# Side-chain swaps in an antibody against a CENP-V/GFA domain-containing protein

The target was a CENP-V/GFA domain-containing protein from Alphaproteobacteria.

Target sequence: MKERHARCSCGALSLICQGEPALVSLCHCRECQRRTGSTYGIAAFFPRSEVEISGQATAYRRQADSGFEVTQHFCPRCGSTVYWEPLRKPEMIAVAVGAFADPDFPAPGKQVYTQHRHPWVAVPVD

Starting antibody Fv, numbered sequentially along each chain: VH: EVQLVESGGGLVQPGGSLRLSCAASGFDIYYAWVHWVRQAPGKGLEWVASIQALGGYTSYADSVKGRFTISADTSKNTAYLQMNSLRAEDTAVYYCARNYVWDPSTDTLDSRFYWGQGTLVTVSS VL: DIQMTQSPSSLSASVGDRVTITCRASQSVGFNVAWYQQKPGKAPKLLIYSASKLESGVPSRFSGSRSGTDFTLTISSLQPEDFATYYCQQSRGGELTFGQGTKVEIK

The predicted pose of the binder on its target:
Amino acid sequence: MKERHARCSCGALSLICQGEPALVSLCHCRECQRRTGSTYGIAAFFPRSEVEISGQATAYRRQADSGFEVTQHFCPRCGSTVYWEPLRKPEMIAVAVGAFADPDFPAPGKQVYTQHRHPWVAVPVD
Amino acid sequence: EVQLVESGGGLVQPGGSLRLSCAASGFDIYYAWVHWVRQAPGKGLEWVASIQALGGYTSYADSVKGRFTISADTSKNTAYLQMNSLRAEDTAVYYCARNYVWDPSTDTLDSRFYWGQGTLVTVSS
Amino acid sequence: DIQMTQSPSSLSASVGDRVTITCRASQSVGFNVAWYQQKPGKAPKLLIYSASKLESGVPSRFSGSRSGTDFTLTISSLQPEDFATYYCQQSRGGELTFGQGTKVEIK
């Protein structure tokens, strides 16, 4: 089974994810823009049982645009948000695709909240 | 070759202090989790403390909180367990172990546990 | 608090027997469960890591598997050198949790 390594910038918070992500989603919502400091965020969803977490994270709880609570986990040393736990899908862990730093990582299969998309951002996703 | 060598065990009276050392080779403890695990005579394995030097994180079992301090000297590639206010129930073989070693040059994470041979601590009057 | 409930606590078996030891986690621990063999007076020796991966130099008669929160160590054909105590261990959350151990004795 393929193993994928995701980490924060400094390496103190790492994930090992086994197998293929169940979903890869690109999100234009304003909270994903704020979280990433960019024009969108990309999440890969894995079953909790397929994710191994090494290191300590600081939790930040917020309400997503969907109305459900989301708990973001970031490295207290370098600030990178590596994963989060959507209350709506408690059996899943969402991992920041950029934390894998792997240009061969599976592409997003969908994008959401396109009403908040920057008009100069074009992505090859339906 | 990964090696962990514990030292500093011995006989100490109740209320006394002792410092254990775990000298590591074959990996850099800065990028690892290092653990102390103990085993009382005839008993199972009991986690004592953990340190991740890179992240600045330590954790302790409830049975040792406030009495034991785990630390690391990355320049000597050595972890330590300072044991204060020792009690008879602290008598055990103390093992050093490591896992989750990040290699920044290859960006790989080794989740395997490696163990030292242990050092005996006897707390007796 | 994660608990690892290991069973049985002891067993007697003959050379050539198939031996199965089980650990149940009290909640999801992912796949980072290890199995150790320990002989009297020796440090624990790693057999299986990441639930099912065989450590280098460990005989192929040892195998590990998981189903949900249940983790299993199997020795397909017990050998004389396999009489020892076996422990499971998880390491999620920066804390380690060990099972109580299973002593495998010669019948």

All structures and effects on binding described here were computed by a model, not measured.

Mutant 1. Pairing heavy-chain G55R with light-chain F31R made predicted binding much weaker than in the starting design, which remained the running best. Heavy-chain G55, in CDR-H2, had only grazed target A12, whereas light-chain F31, in CDR-L1, had rested against target I16, Q18, E50, V51 and E52. The mutant could not be placed reliably, so its contacts were unknown. A flexible, charged arginine may have been a poor substitute for that broad aromatic surface, even with glutamates nearby.

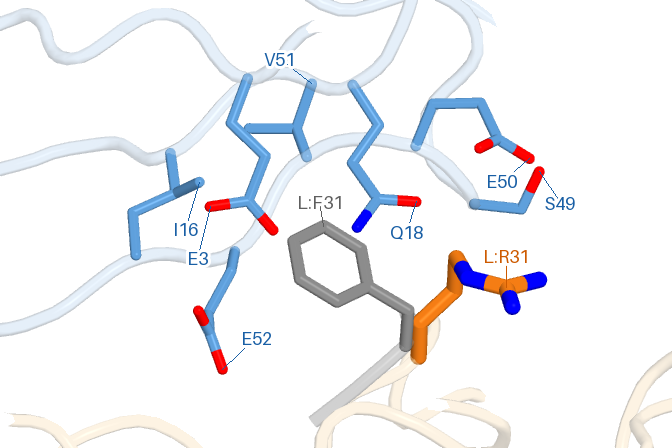
Light-chain F31R overlaid on the earlier pose near target I16, Q18 and E50 to E52, with the old side chain gray, the new one orange and target residues blue. Here and below, any dashes link polar atoms that lie close in one sampled model; a bond that most other predictions lack is treated as absent in the text.

Mutant 2. Heavy-chain Y57R and S111A together were expected to hurt considerably. Heavy-chain Y57 had lain against target Q56, while S111, in CDR-H3, had just brushed target I16 and E52. No dependable pose emerged, and these modest contacts did not explain so large a loss.

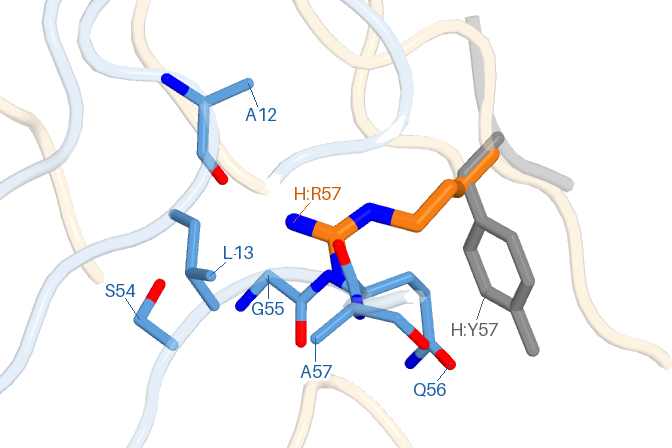
Heavy-chain Y57R overlaid on the earlier pose beside target S54, G55 and Q56.

Mutant 3. Heavy-chain L54H, Y57K and D107F, combined with light-chain F31T, gave a far poorer predicted binder with an uncertain pose. Heavy-chain D107 had formed a salt bridge with target R7, which phenylalanine cannot do. The other swaps removed the heavy-chain leucine against target G11 and A12, the heavy-chain tyrosine against target Q56 and the light-chain F31 ring. Any of these changes could have contributed.

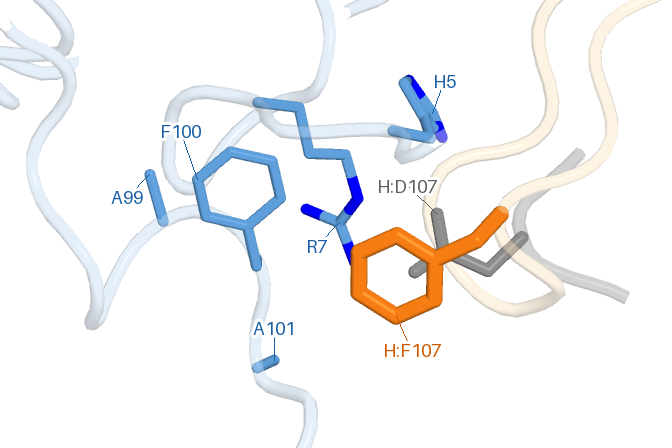
Heavy-chain D107F overlaid on the earlier pose near target H5 and R7.

Mutant 4. With heavy-chain Y100N and D107F, predicted binding fell sharply. Heavy-chain Y100, in CDR-H3, had hydrogen-bonded to target E52 and covered both E52 and S54. Asparagine can form hydrogen bonds but lacks the ring's reach and area, and the salt bridge to target R7 was again impossible. Both losses were plausible causes, though no reliable pose was available to check.

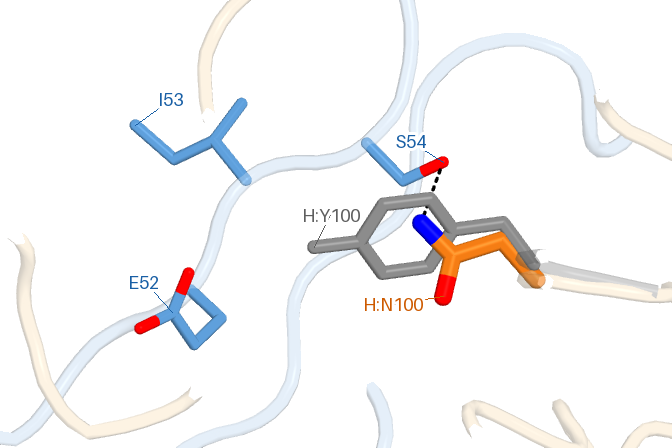
Heavy-chain Y100N beside target E52, I53 and S54.

Mutant 5. Heavy-chain L54I and Y100W were predicted to strengthen binding, and this mutant became the running best. Tryptophan gave up the hydrogen bond to target E52 but stayed against E52 and S54 while reaching target S14 and I16. Isoleucine sat against target A12 and R77, without the earlier G11 contact or backbone hydrogen bond to R77. Heavy-chain W33 also lost contact with target G55, and heavy-chain D107 its backbone bond to target H5. Wider coverage of the target's strands may have outweighed these losses, although neither swap was tried alone.

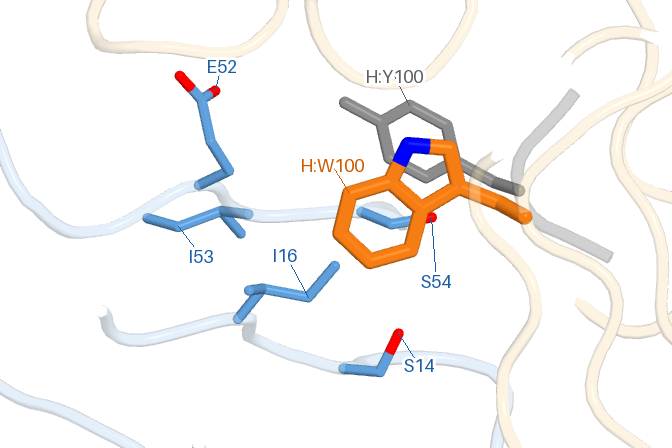
Heavy-chain Y100W with target S14, I16, E52 and S54.

Mutant 6. Heavy-chain Q52L with light-chain G30L was a much poorer predicted binder than the running best. The glutamine had hydrogen-bonded to the backbone of target A12, which a leucine side chain cannot do. Light-chain L30 gained contact with target V51 and E52, but light-chain F31 and N32 lost their backbone hydrogen bonds to E52, with N32 using its side chain instead. The added bulk may have disturbed the loop's fit.

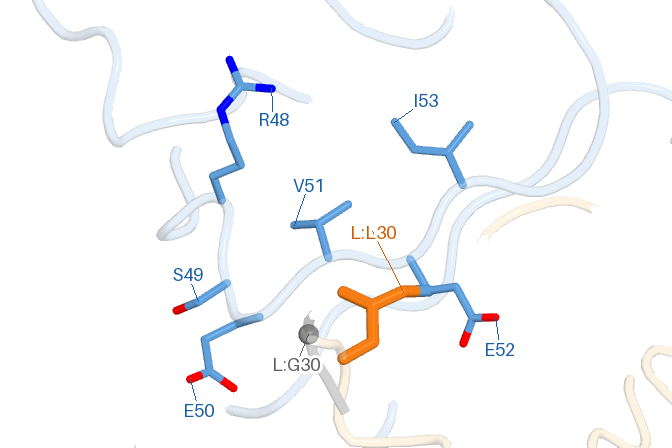
Light-chain G30L beside target S49, V51 and E52.

Mutant 7. Heavy-chain I54S and light-chain N32S were expected to hurt. The heavy-chain serine made a backbone hydrogen bond to target R77 but gave up isoleucine's snug contact with A12 and R77. The light-chain serine bonded to target E52 through its side chain, while light-chain residues 31 and 32 lost their backbone bonds to it. A new hydrogen bond from light-chain R92 to the backbone of target R48 apparently did not compensate.

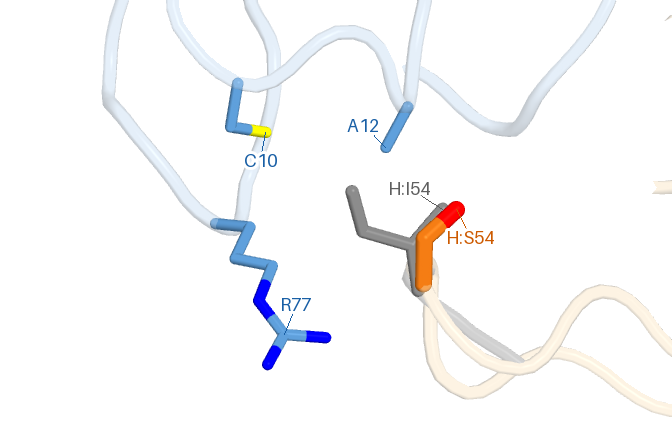
Heavy-chain I54S near target C10, A12 and R77.

Mutant 8. Predicted binding was far weaker with heavy-chain G55Q and L109F plus light-chain N32D and K53H, and the pose was unresolved. Light-chain K53 had formed a salt bridge with target E3, which a mostly neutral histidine would be unlikely to keep. Light-chain D32 would bring negative charge beside target E52. In the heavy chain, phenylalanine might crowd the spot where L109 had met target H5 and I16, and glutamine added a polar group near target A12.

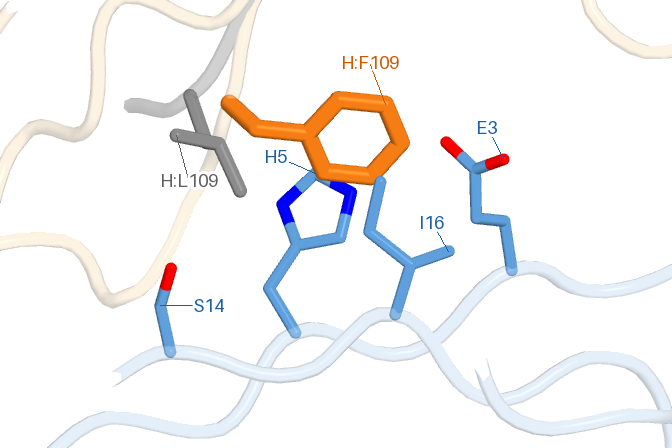
Heavy-chain L109F overlaid on the earlier pose near target H5, S14 and I16.

Mutant 9. Heavy-chain Y57S and light-chain N32G produced a better predicted binder, which took over as the running best. Serine only skimmed target Q56, and glycine kept the backbone hydrogen bond to target E52 while giving up side-chain contact. No added contact explained the gain. Glycine may have eased the loop's approach to the target, and the tyrosine ring was evidently dispensable in this combination.

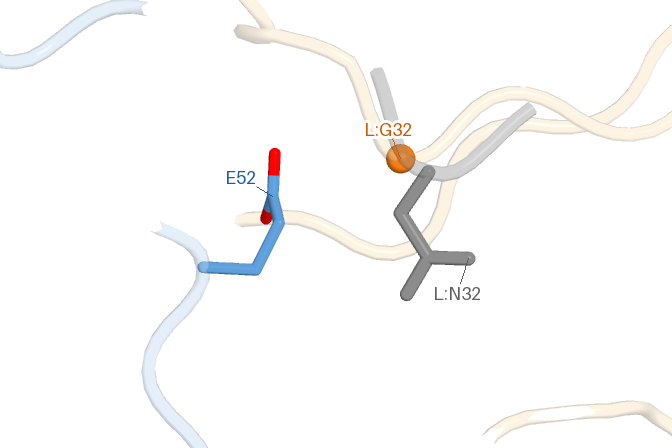
Light-chain N32G next to target E52.

Mutant 10. Heavy-chain Y30F and G55L were expected to help, and both entered the running best. In CDR-H1, phenylalanine replaced a hydrogen bond to target R77 with contact through its ring. Leucine settled against target A12 and P76, where glycine had scarcely reached A12. These nonpolar neighbours plausibly suited leucine better than the arginine or glutamine tried earlier.

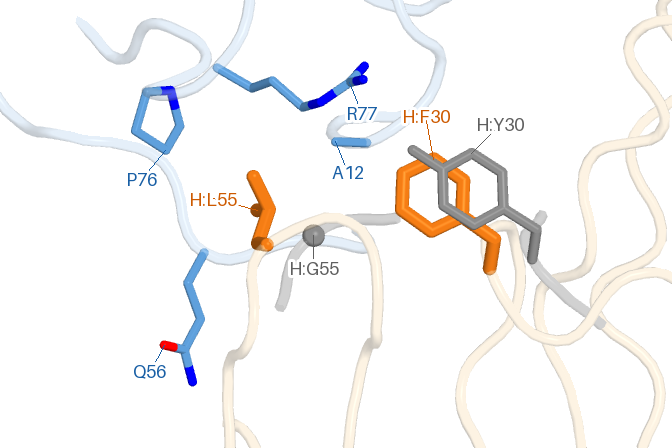
Heavy-chain G55L and Y30F with target A12, P76 and R77.

Mutant 11. Predicted binding was stronger with heavy-chain F30Y, N99G and L109I plus light-chain G30S, making this the running best. The restored tyrosine again hydrogen-bonded to target R77, and isoleucine added target S14 to the H5 and I16 contacts. Heavy-chain residue 99 had no consistent target contact before or after. Light-chain S30 hydrogen-bonded to target E52 and the backbone of R48, S49 and V51, while light-chain R92 lost its bonds to V51 and E52. A small hydroxyl-bearing side chain seemed well matched to this exposed backbone, though its own contribution was not isolated.

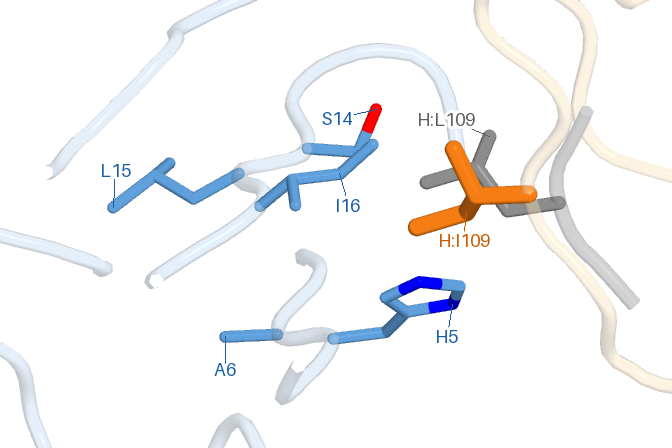
Heavy-chain L109I among target H5, S14 and I16.

Mutant 12. Heavy-chain I54L and I109S were predicted to weaken binding. Leucine traded target C10 for G11 while keeping A12 and R77. Serine stayed against target I16 and hydrogen-bonded to S14 and, through its backbone, H5, but no longer nestled against those residues. New contacts also joined heavy-chain T108 to target H5 and light-chain G93 to target Q56. Hydrogen bonds formed at the cost of shedding water may have been worth less than the lost nonpolar fit.

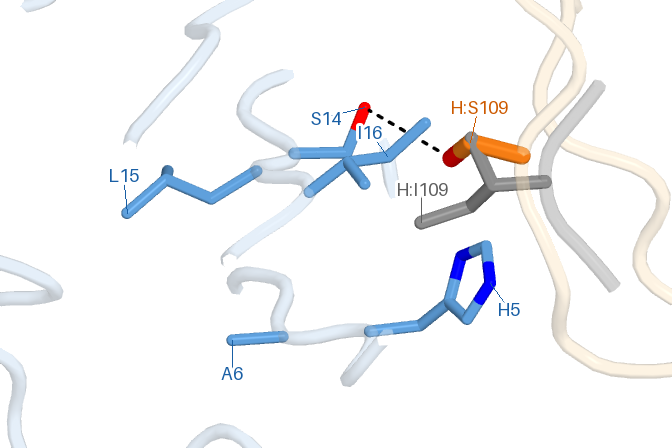
Heavy-chain I109S near target H5, S14 and I16.

Mutant 13. Light-chain F31K and S50V made for a far poorer predicted binder. Lysine gained a salt bridge with target E50 and a backbone bond to S49, but abandoned the ring's contacts with target I16, Q18, V51 and E52. Valine pressed more closely on target Q18, while light-chain S30 lost its hydrogen bonds to the target backbone. Charge pairing apparently could not replace the aromatic contact and the bonds beside it.

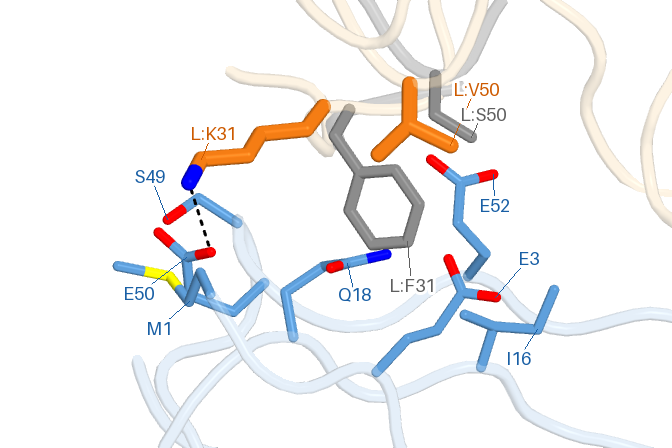
Light-chain F31K and S50V near target I16, Q18, S49 and E50.

Mutant 14. Heavy-chain I54V with light-chain G32A was expected to hurt. The shorter valine kept target A12 and R77 but lost C10. Alanine touched target E52 without glycine's backbone hydrogen bond, and light-chain S30 lost its bonds to target R48 and S49. Light-chain F31 gained a backbone bond to target S49, and heavy-chain Y30 leaned on target R77. Even a methyl group may have shifted CDR-L1, although the valine could also have been responsible.

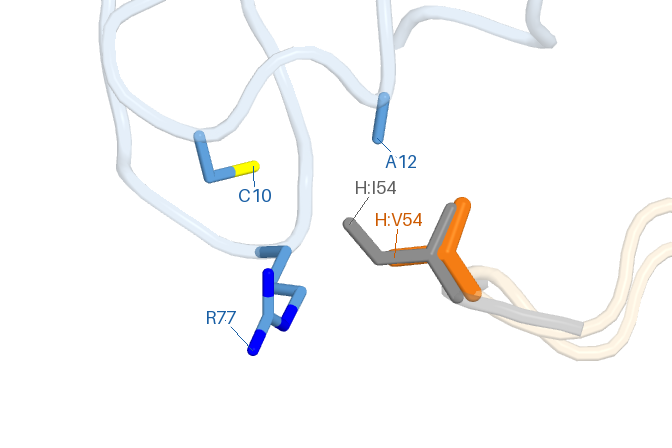
Heavy-chain I54V beside target C10, A12 and R77.

Mutant 15. Heavy-chain Q52S and light-chain F31L were predicted to weaken binding greatly, leaving no trustworthy pose. Serine was probably too short to reproduce glutamine's hydrogen bond to the backbone of target A12. Leucine remained hydrophobic but lacked the flat ring that had spanned target I16, Q18 and E50 to E52.

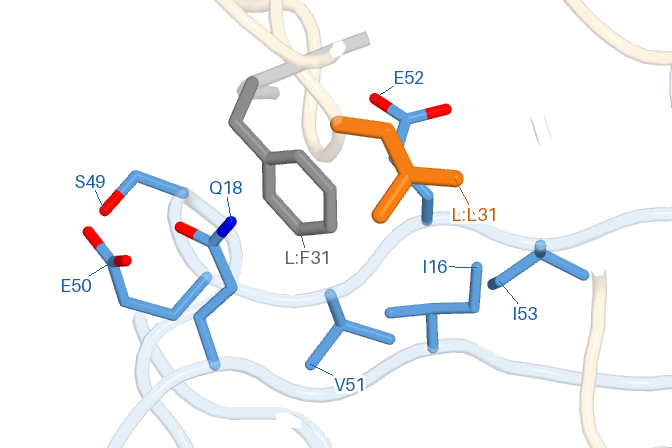
Light-chain F31L overlaid on the earlier pose near target I16, Q18 and E50 to E52.

Mutant 16. Heavy-chain Q52M, W100T and W102Q, together with light-chain S30H, gave much weaker predicted binding and no settled pose. The swaps removed heavy-chain W100 from the target's strands, heavy-chain W102 from target R7, C10 and G11, and the amide that had bonded to target A12. Histidine was also probably too large for serine's place beside the target backbone.

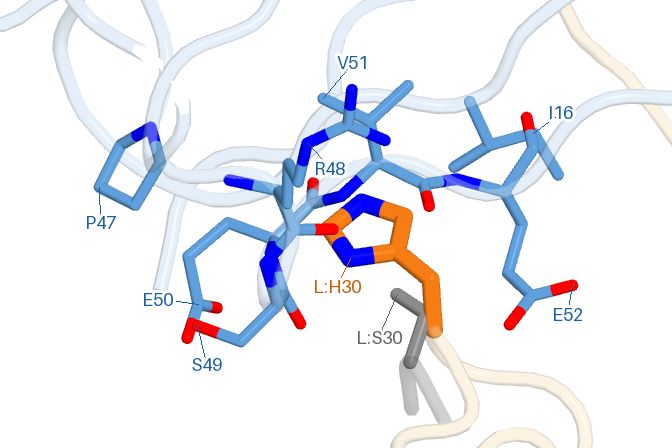
Light-chain S30H overlaid on the earlier pose beside target R48 to E52.

Mutant 17. Heavy-chain W100Q and I109H with light-chain F31M and G32D were expected to hurt badly, and the complex could not be modelled with confidence. Heavy-chain W100 and I109 and light-chain F31 had all touched target I16, so polar or flexible replacements likely eroded a shared hydrophobic patch. Light-chain D32 again risked repelling target E52.

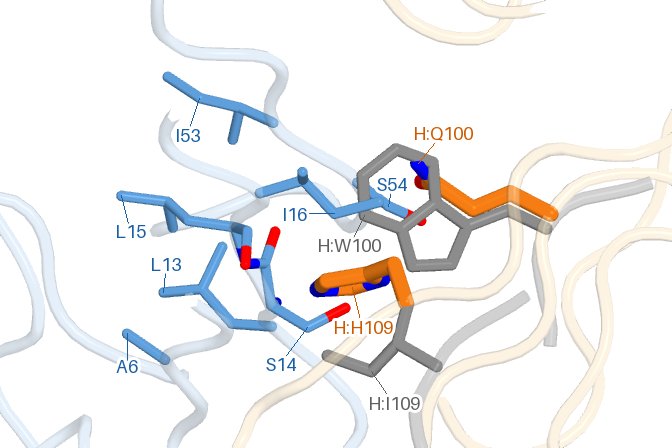
Heavy-chain W100Q and I109H overlaid on the earlier pose near target S14, L15, I16 and S54.

Mutant 11 was the best overall, a far better predicted binder than the start, with a confidently modelled interface. It carried heavy-chain L54I, G55L, Y57S, N99G, Y100W and L109I and light-chain G30S and N32G.

Final sequence: VH: EVQLVESGGGLVQPGGSLRLSCAASGFDIYYAWVHWVRQAPGKGLEWVASIQAILGSTSYADSVKGRFTISADTSKNTAYLQMNSLRAEDTAVYYCARGWVWDPSTDTIDSRFYWGQGTLVTVSS VL: DIQMTQSPSSLSASVGDRVTITCRASQSVSFGVAWYQQKPGKAPKLLIYSASKLESGVPSRFSGSRSGTDFTLTISSLQPEDFATYYCQQSRGGELTFGQGTKVEIK

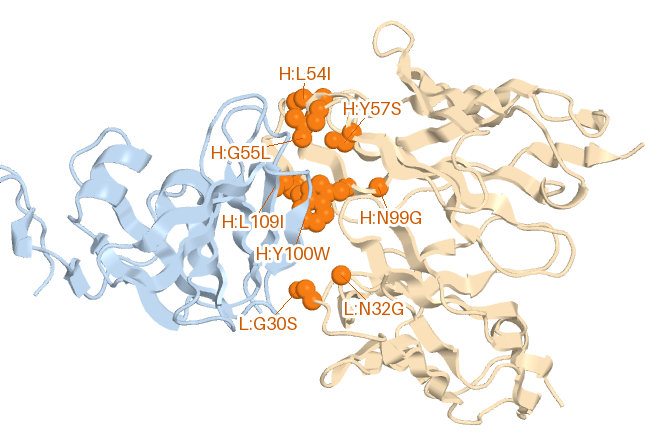
The final complex, with the target pale blue, the antibody pale orange and side chains that differ from the start shown as orange spheres.

Because swaps always came in groups, preferences at single positions remained inferences. The predictions favored aromatic and branched nonpolar side chains around target I16, supplied by heavy-chain W100 and I109 and light-chain F31. Every mutant that replaced that phenylalanine fared far worse. Along the target's loops, they favored heavy-chain I54 and L55 against C10, A12, P76 and R77, with heavy-chain W102 beside target R7, C10 and G11. Beside target R48 to E52, small residues did best, with serine at light-chain 30 and glycine at light-chain 32. Serine also sufficed at heavy-chain 57.

The favored design kept hydrogen bonds from heavy-chain Y30, W33 and Q52 to target R77, S54 and the A12 backbone, respectively. Its salt bridges joined heavy-chain D107 to target R7, light-chain K53 to target E3 and light-chain R66 to target E50. The predictions argued against breaking the polar contacts of heavy-chain Q52 and D107, adding bulk at light-chain 30, placing an acid near target E52, putting positive charge at heavy-chain 55 or 57, or trading a well-fitted nonpolar surface for an extra hydrogen bond or salt bridge.